A helical minibinder against bacterial arsenate reductase

The binder covers a mostly helical surface near the C-terminal end of bacterial arsenate reductase, where leucines and a methionine lie among arginines and acidic side chains. It is 76 residues long and meets this surface with its first two helices.

Target sequence: MIQADTPKRHVLFLCTHNSARSILAEGILNDLGSERFVAHSAGSQPAGQPNPHALELLSSRGIDTSSMRSKSWDEFAQPDAPRIDFIFTVCDNAAGETCPIWPGHPAKAHWGVPDPSQVRGEPEEVRKAFLQTYLQLRTRIELFLDLPLEKLEVADAQQRLQEMANRLRARGQ

Starting design: MKNLSEKERKEAIEFFKPLYNERMQMARLLLDFDEDGDDEEVRREVYEKYLRYFLKTAKNEYPDLTDEEIMELVMQ

Here is the predicted structure of the unmutated complex.
């Protein structure tokens, strides 16, 4: 009862182009966590359209993609935009990508994953790259959902998310 | 595992190993933050939960494999 009446928190996934990784993350969180969260995605230099491989993958998992767009993060700076509680950047700093920096103070974490849109090869090799990225993001989102975020102040949630990101970077690298 | 060619088996291993390893890493991270994370029962429950996450995901992609076959491929 009380959880059904509690306002959902808003999560923004950012990458440079908002075509693959952030699109996948938005779809995953809205699928797994829609009772608690509303997920969005954006880019600092949006591609204009979501990548067809990302949309196909999400659709194959039963996720509705009909309203997904590649869009500028400027839409979330508008007066009528939802307030964002959590921001995740999904750019791959290890590959030399520069992540966009969101001005403001929501809880932030960096969950860098390889960009599957850079993979060249046969169609099956490209689809496999998107699947690998999807599963990496899904794992991180499942961990996020297992945190007691509803019981934590935003600053405490930020600290735990940052510690997780630091440990993932150190162990995965 | 009679139904996997050598190429398909190699592809399955390349798929399963990083997914499994990341899931177990996440279980360890969650336990490291948990005040009760040293308790044997809590540890078992969390690792079992993340193993189930892994197996469910793996079977969605390879529905003809049993849990035992998936684990055999991962443990190579």

Every structure and every change in binding described here is computed, not measured. Each variant is built on the best design so far, called the working design, and compared with it. Mutations always refer to binder residues.

The first variant models Glu22Asp, which appears to leave binding about the same. Binder Glu22 rests against target Thr139 and forms a salt bridge with target Arg140, whereas the shorter aspartate only grazes them. The mutation is not kept.

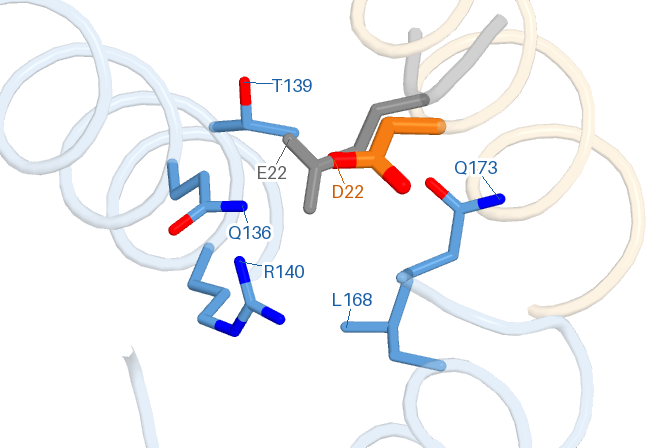
Glu22Asp with target Thr139 and Arg140, showing the old side chain in gray, the new one in orange and target residues in blue. Only one of the repeated predictions is pictured each time, with dashes for its possible hydrogen bonds; the text counts only contacts that most of the models share.

Relative to the working design, Glu11Trp gives a roughly equivalent predicted binder. The glutamate hardly reaches target Lys128, while tryptophan lies against it. Contacts elsewhere are both gained and lost, and the glutamate stays.

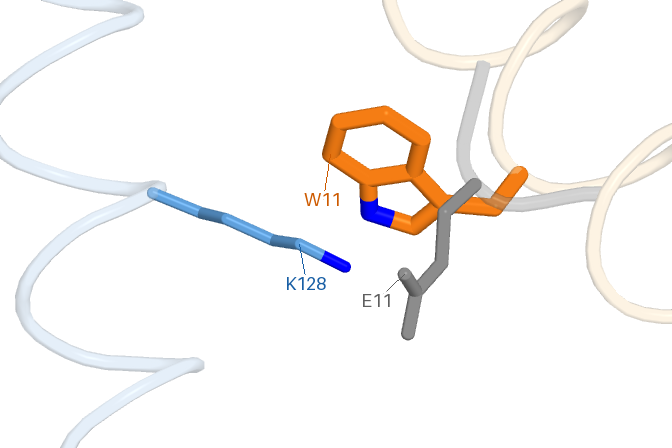
Glu11Trp with target Lys128.

Carrying Glu11Val and Phe15Asn, the binder is predicted to interact far more weakly, and the pair is dropped. No reliable bound structure emerges. Binder Phe15 normally sits on target Leu131 and Leu135, a greasy patch that probably suits a small polar asparagine poorly, though neither mutation is tested alone.

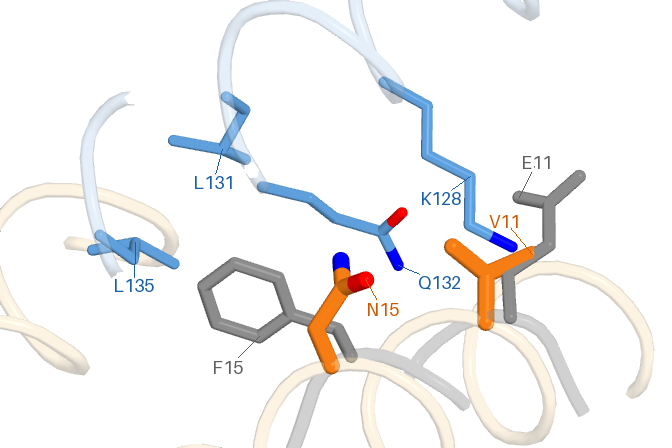
Glu11Val and Phe15Asn with target Lys128, Leu131, Gln132 and Leu135.

Phe15Tyr, when modeled, appears to impair binding severely and is set aside. The binder can no longer be placed with confidence. Since tyrosine adds only a hydroxyl, the site on target Leu131 and Leu135 may tolerate polar groups poorly, which would also fit the asparagine result.

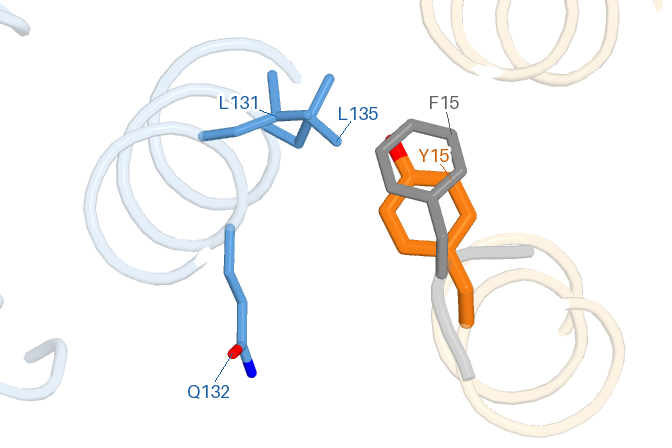
Phe15Tyr with target Leu131, Gln132 and Leu135.

Glu22Asp with Gln25Glu makes a binder predicted to be about as good as the working design. Binder Asp22 again loses the bridge to target Arg140. Binder Glu25 adds a salt bridge to the glutamine's contact with target Arg171 but gives up target Leu168, as does binder Met26. These changes may offset one another, and neither mutation is kept.

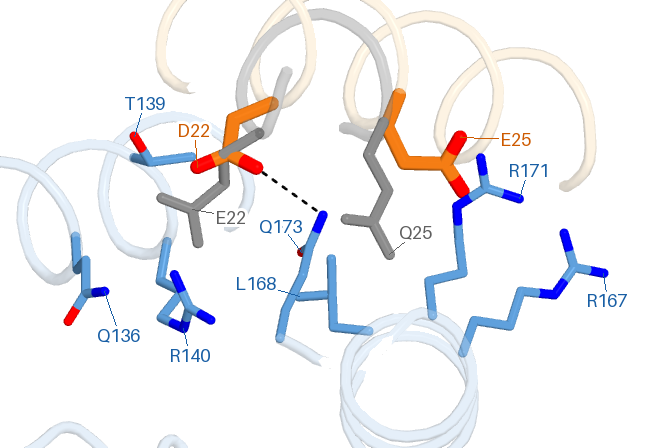
Glu22Asp and Gln25Glu with target Thr139, Arg140, Leu168 and Arg171.

With Thr57Asp, the computed interaction is stronger than that of the working design. Aspartate preserves the threonine's contact with target Leu135 and adds a salt bridge to target Arg138. That arginine lies close to binder Arg23, so the acid may also ease repulsion between them. Although binder Arg23 loses its hydrogen bond to target Thr139, Thr57Asp is carried forward.

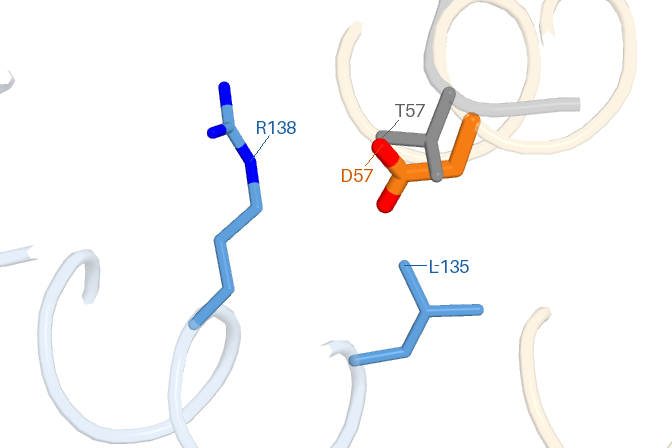
Thr57Asp with target Leu135 and Arg138.

The next variant models Tyr53Phe, which appears to weaken binding and is not kept. Either ring lies against target Glu142, but binder Glu22 loses its packing with target Thr139, and binder Tyr50 its packing with target Asp146. The hydroxyl may help seat the second helix, though the direct contacts do not explain the result.

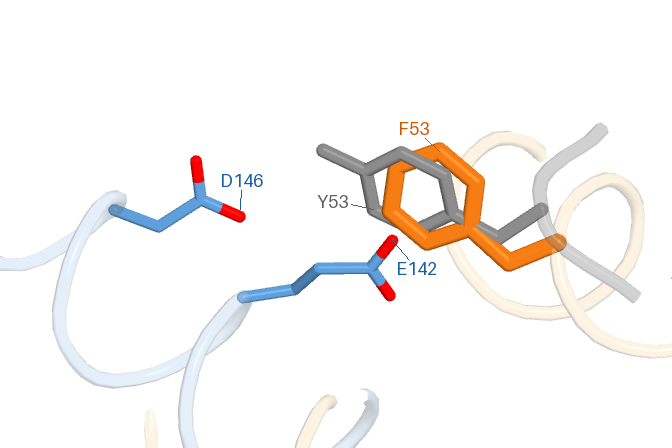
Tyr53Phe with target Glu142 and Asp146.

Against the working design, Glu22Tyr makes a far poorer predicted binder and is discarded. The model gives no trustworthy complex. A bulky neutral ring cannot replace the salt bridge to target Arg140 and may crowd the space beside target Thr139.

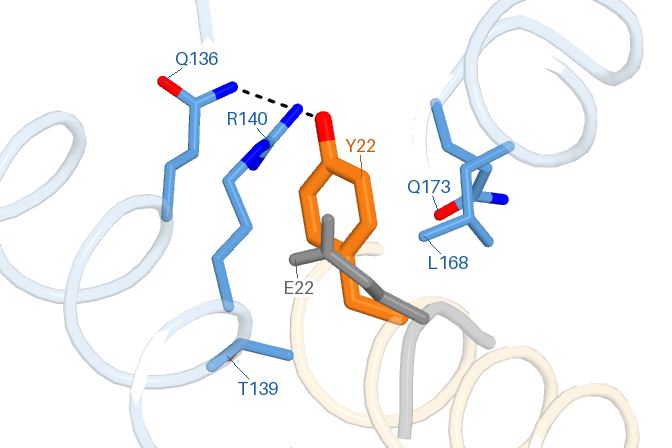
Glu22Tyr with target Gln136, Thr139 and Arg140.

Carrying Tyr50Met and Glu61Arg, the binder is expected to hold the target far more weakly, and its placement is uncertain. Methionine cannot reproduce the hydrogen bond from binder Tyr50 to target Asp146. Binder Glu61 pairs with the target's Arg61 and Arg127, so reversing its charge probably brings repulsion. Either mutation could be responsible, and both are dropped.

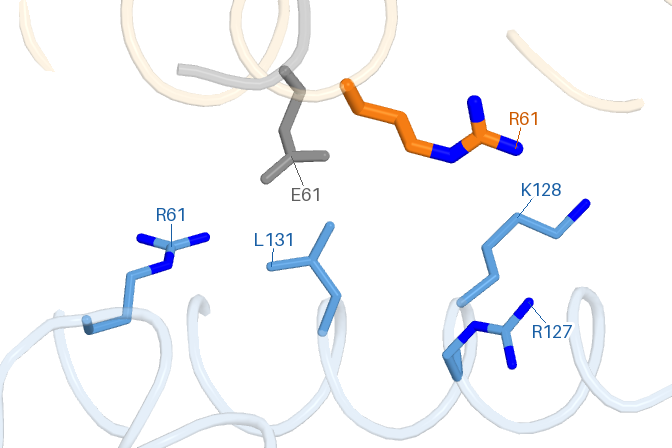
Binder Glu61Arg with target Arg61, Arg127, Lys128 and Leu131.

Glu22Asp is modeled again, now alongside Asp57, and it appears to enhance binding. Here the aspartate retains the salt bridge to target Arg140 while giving up the packing against target Thr139. Binder Asp57 may shift the docking enough for the shorter acid to reach, a reminder that a mutation's effect depends on its background. Glu22Asp joins the working design.

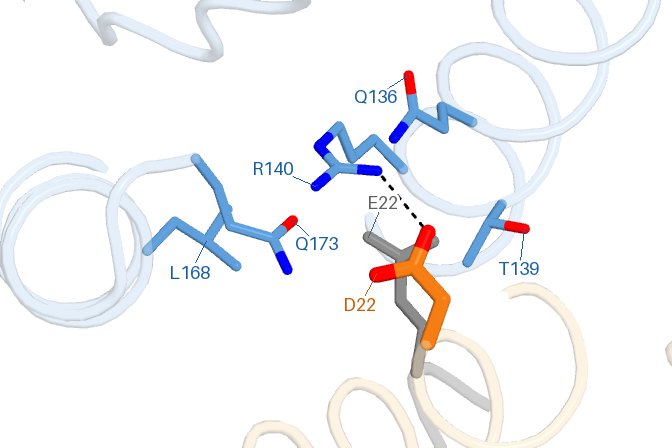
Glu22Asp with target Gln136, Thr139 and Arg140.

Relative to this working design, Tyr53Lys gives a poorer predicted binder. The tyrosine now lies against target Glu142 and hydrogen bonds to target Asp146, and lysine trades both for a salt bridge to Glu142. A flexible charge pair seems an inadequate substitute for the ring and its hydroxyl, so tyrosine stays.

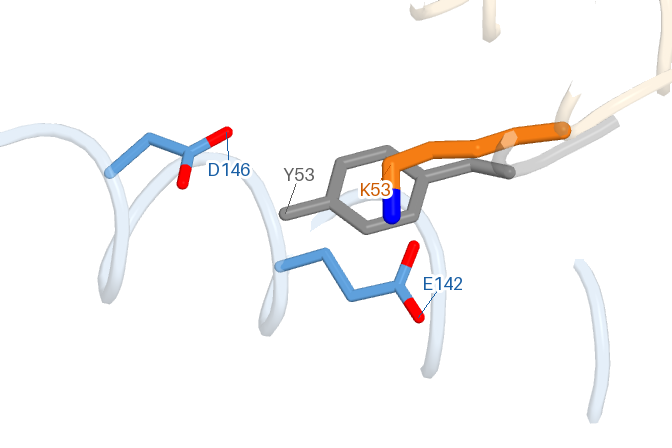
Tyr53Lys with target Glu142 and Asp146.

With Asp22Ser, the modeled interaction is far weaker, and the mutation is rejected. Serine touches and hydrogen bonds to target Gln173 in place of the bridge to target Arg140. Negative charge probably matters here even without a close pair, since the earlier aspartate variants hold their ground without the bridge while both neutral replacements fare badly.

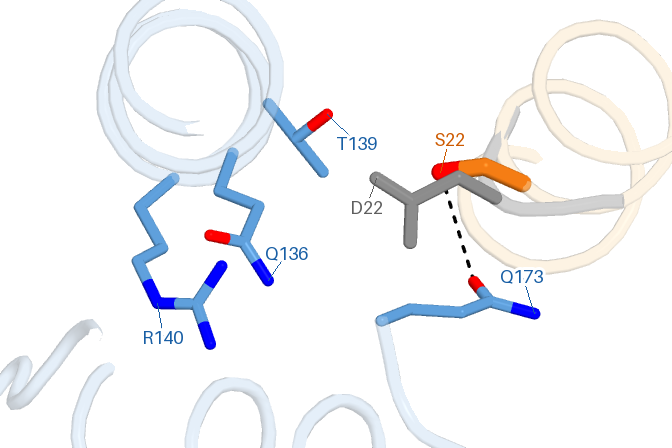
Asp22Ser with target Arg140 and Gln173.

Modeling Glu61Met suggests that it greatly impairs binding. Methionine keeps the contact with target Leu131 and adds target Lys128, but loses the salt bridge to target Arg61, and some packing elsewhere also goes. Nonpolar contact apparently cannot replace an acid in this basic neighborhood, so glutamate is retained.

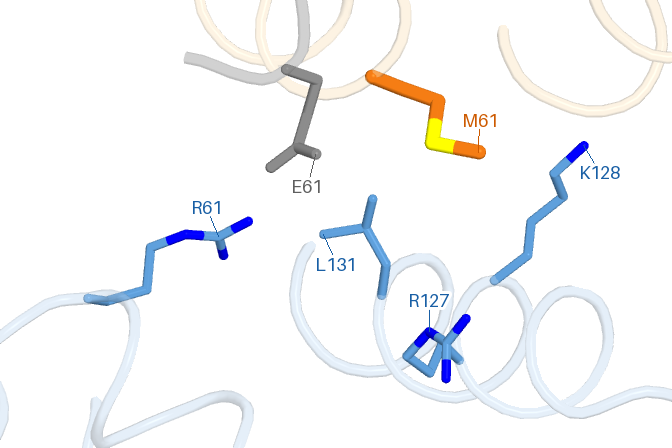
Binder Glu61Met with target Arg61, Arg127, Lys128 and Leu131.

Together, Leu30His and Asp34Leu make a better predicted binder, and both are carried forward. Histidine keeps the leucine's contact with target Leu143 but not with target Asp146. Binder position 34, in a loop, has no lasting target contact before or after. Farther away, binder Phe15 moves from target Leu135 to Gln132, gaining a backbone hydrogen bond, and binder Arg23 loses its bridge to target Glu142. These contacts do not clearly explain the gain, and neither mutation can take sole credit.

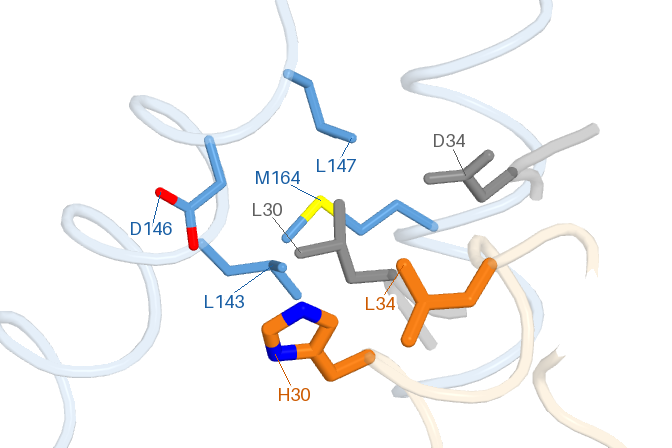
Leu30His and Asp34Leu with target Leu143, Asp146, Leu147 and Met164.

Carrying His30Tyr, the binder forms a far weaker predicted interaction, so histidine stays. Tyrosine reaches beyond target Leu143 to Asp146 and Leu147, yet binder Leu19 loses a backbone hydrogen bond with target Gln132, and binder Asp22 loses contact with target Gln136. The larger ring may gain local contact at the cost of displacing the rest of the helix.

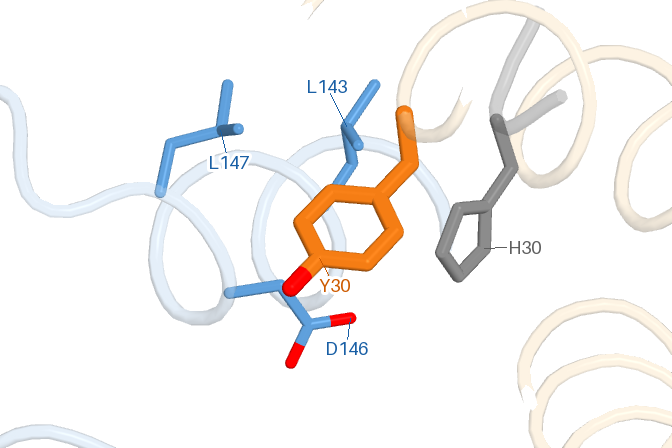
His30Tyr with target Leu143, Asp146 and Leu147.

The best design overall carries Glu22Asp, Leu30His, Asp34Leu and Thr57Asp. It is predicted to bind far better than the start, with a confidently modeled interface.

Final design: MKNLSEKERKEAIEFFKPLYNDRMQMARLHLDFLEDGDDEEVRREVYEKYLRYFLKDAKNEYPDLTDEEIMELVMQ

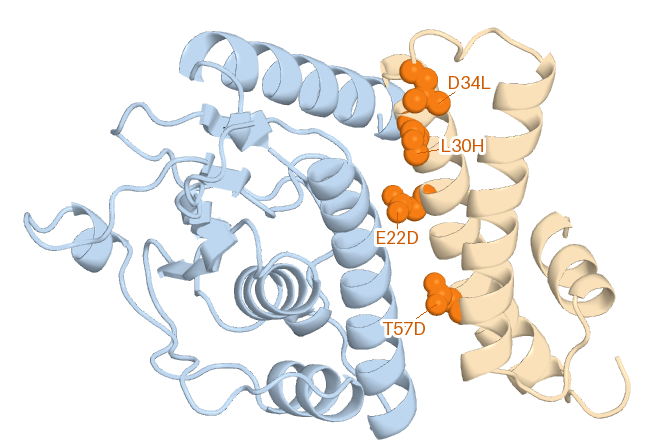
The whole final complex, with the target in pale blue, the binder in pale orange and side chains that differ from the start as orange spheres.

The predictions favor a nonpolar stripe along the binder's first helix. In the final model, binder Phe15 covers target Leu131, binder Leu19 meets target Leu135, and binder Met26, Leu29 and Phe33 spread over target Leu143, Met164 and Leu168. Of these positions only 15 is varied, and it favors a ring with no polar group.

Around that stripe, the predictions favor acids facing the target's arginines. Binder Asp22 pairs with target Arg140, binder Glu61 with target Arg127, and the untested binder Asp32 with target Arg167 and Arg171. Aspartate is also preferred at binder position 57, although its bridge to target Arg138 is absent from the final model, and only in its presence does aspartate outrank glutamate at position 22. Tyrosine is preferred at binder position 53 despite having no steady contact in the final model, and binder His30 and Leu34 are supported as a pair.

The computed results argue against polar replacements for binder Phe15, removing the negative charge at binder position 22 or 61, and tyrosine at binder position 30. An added contact is not enough on its own, and is best weighed against the charge pairs and packing lost across the rest of the interface.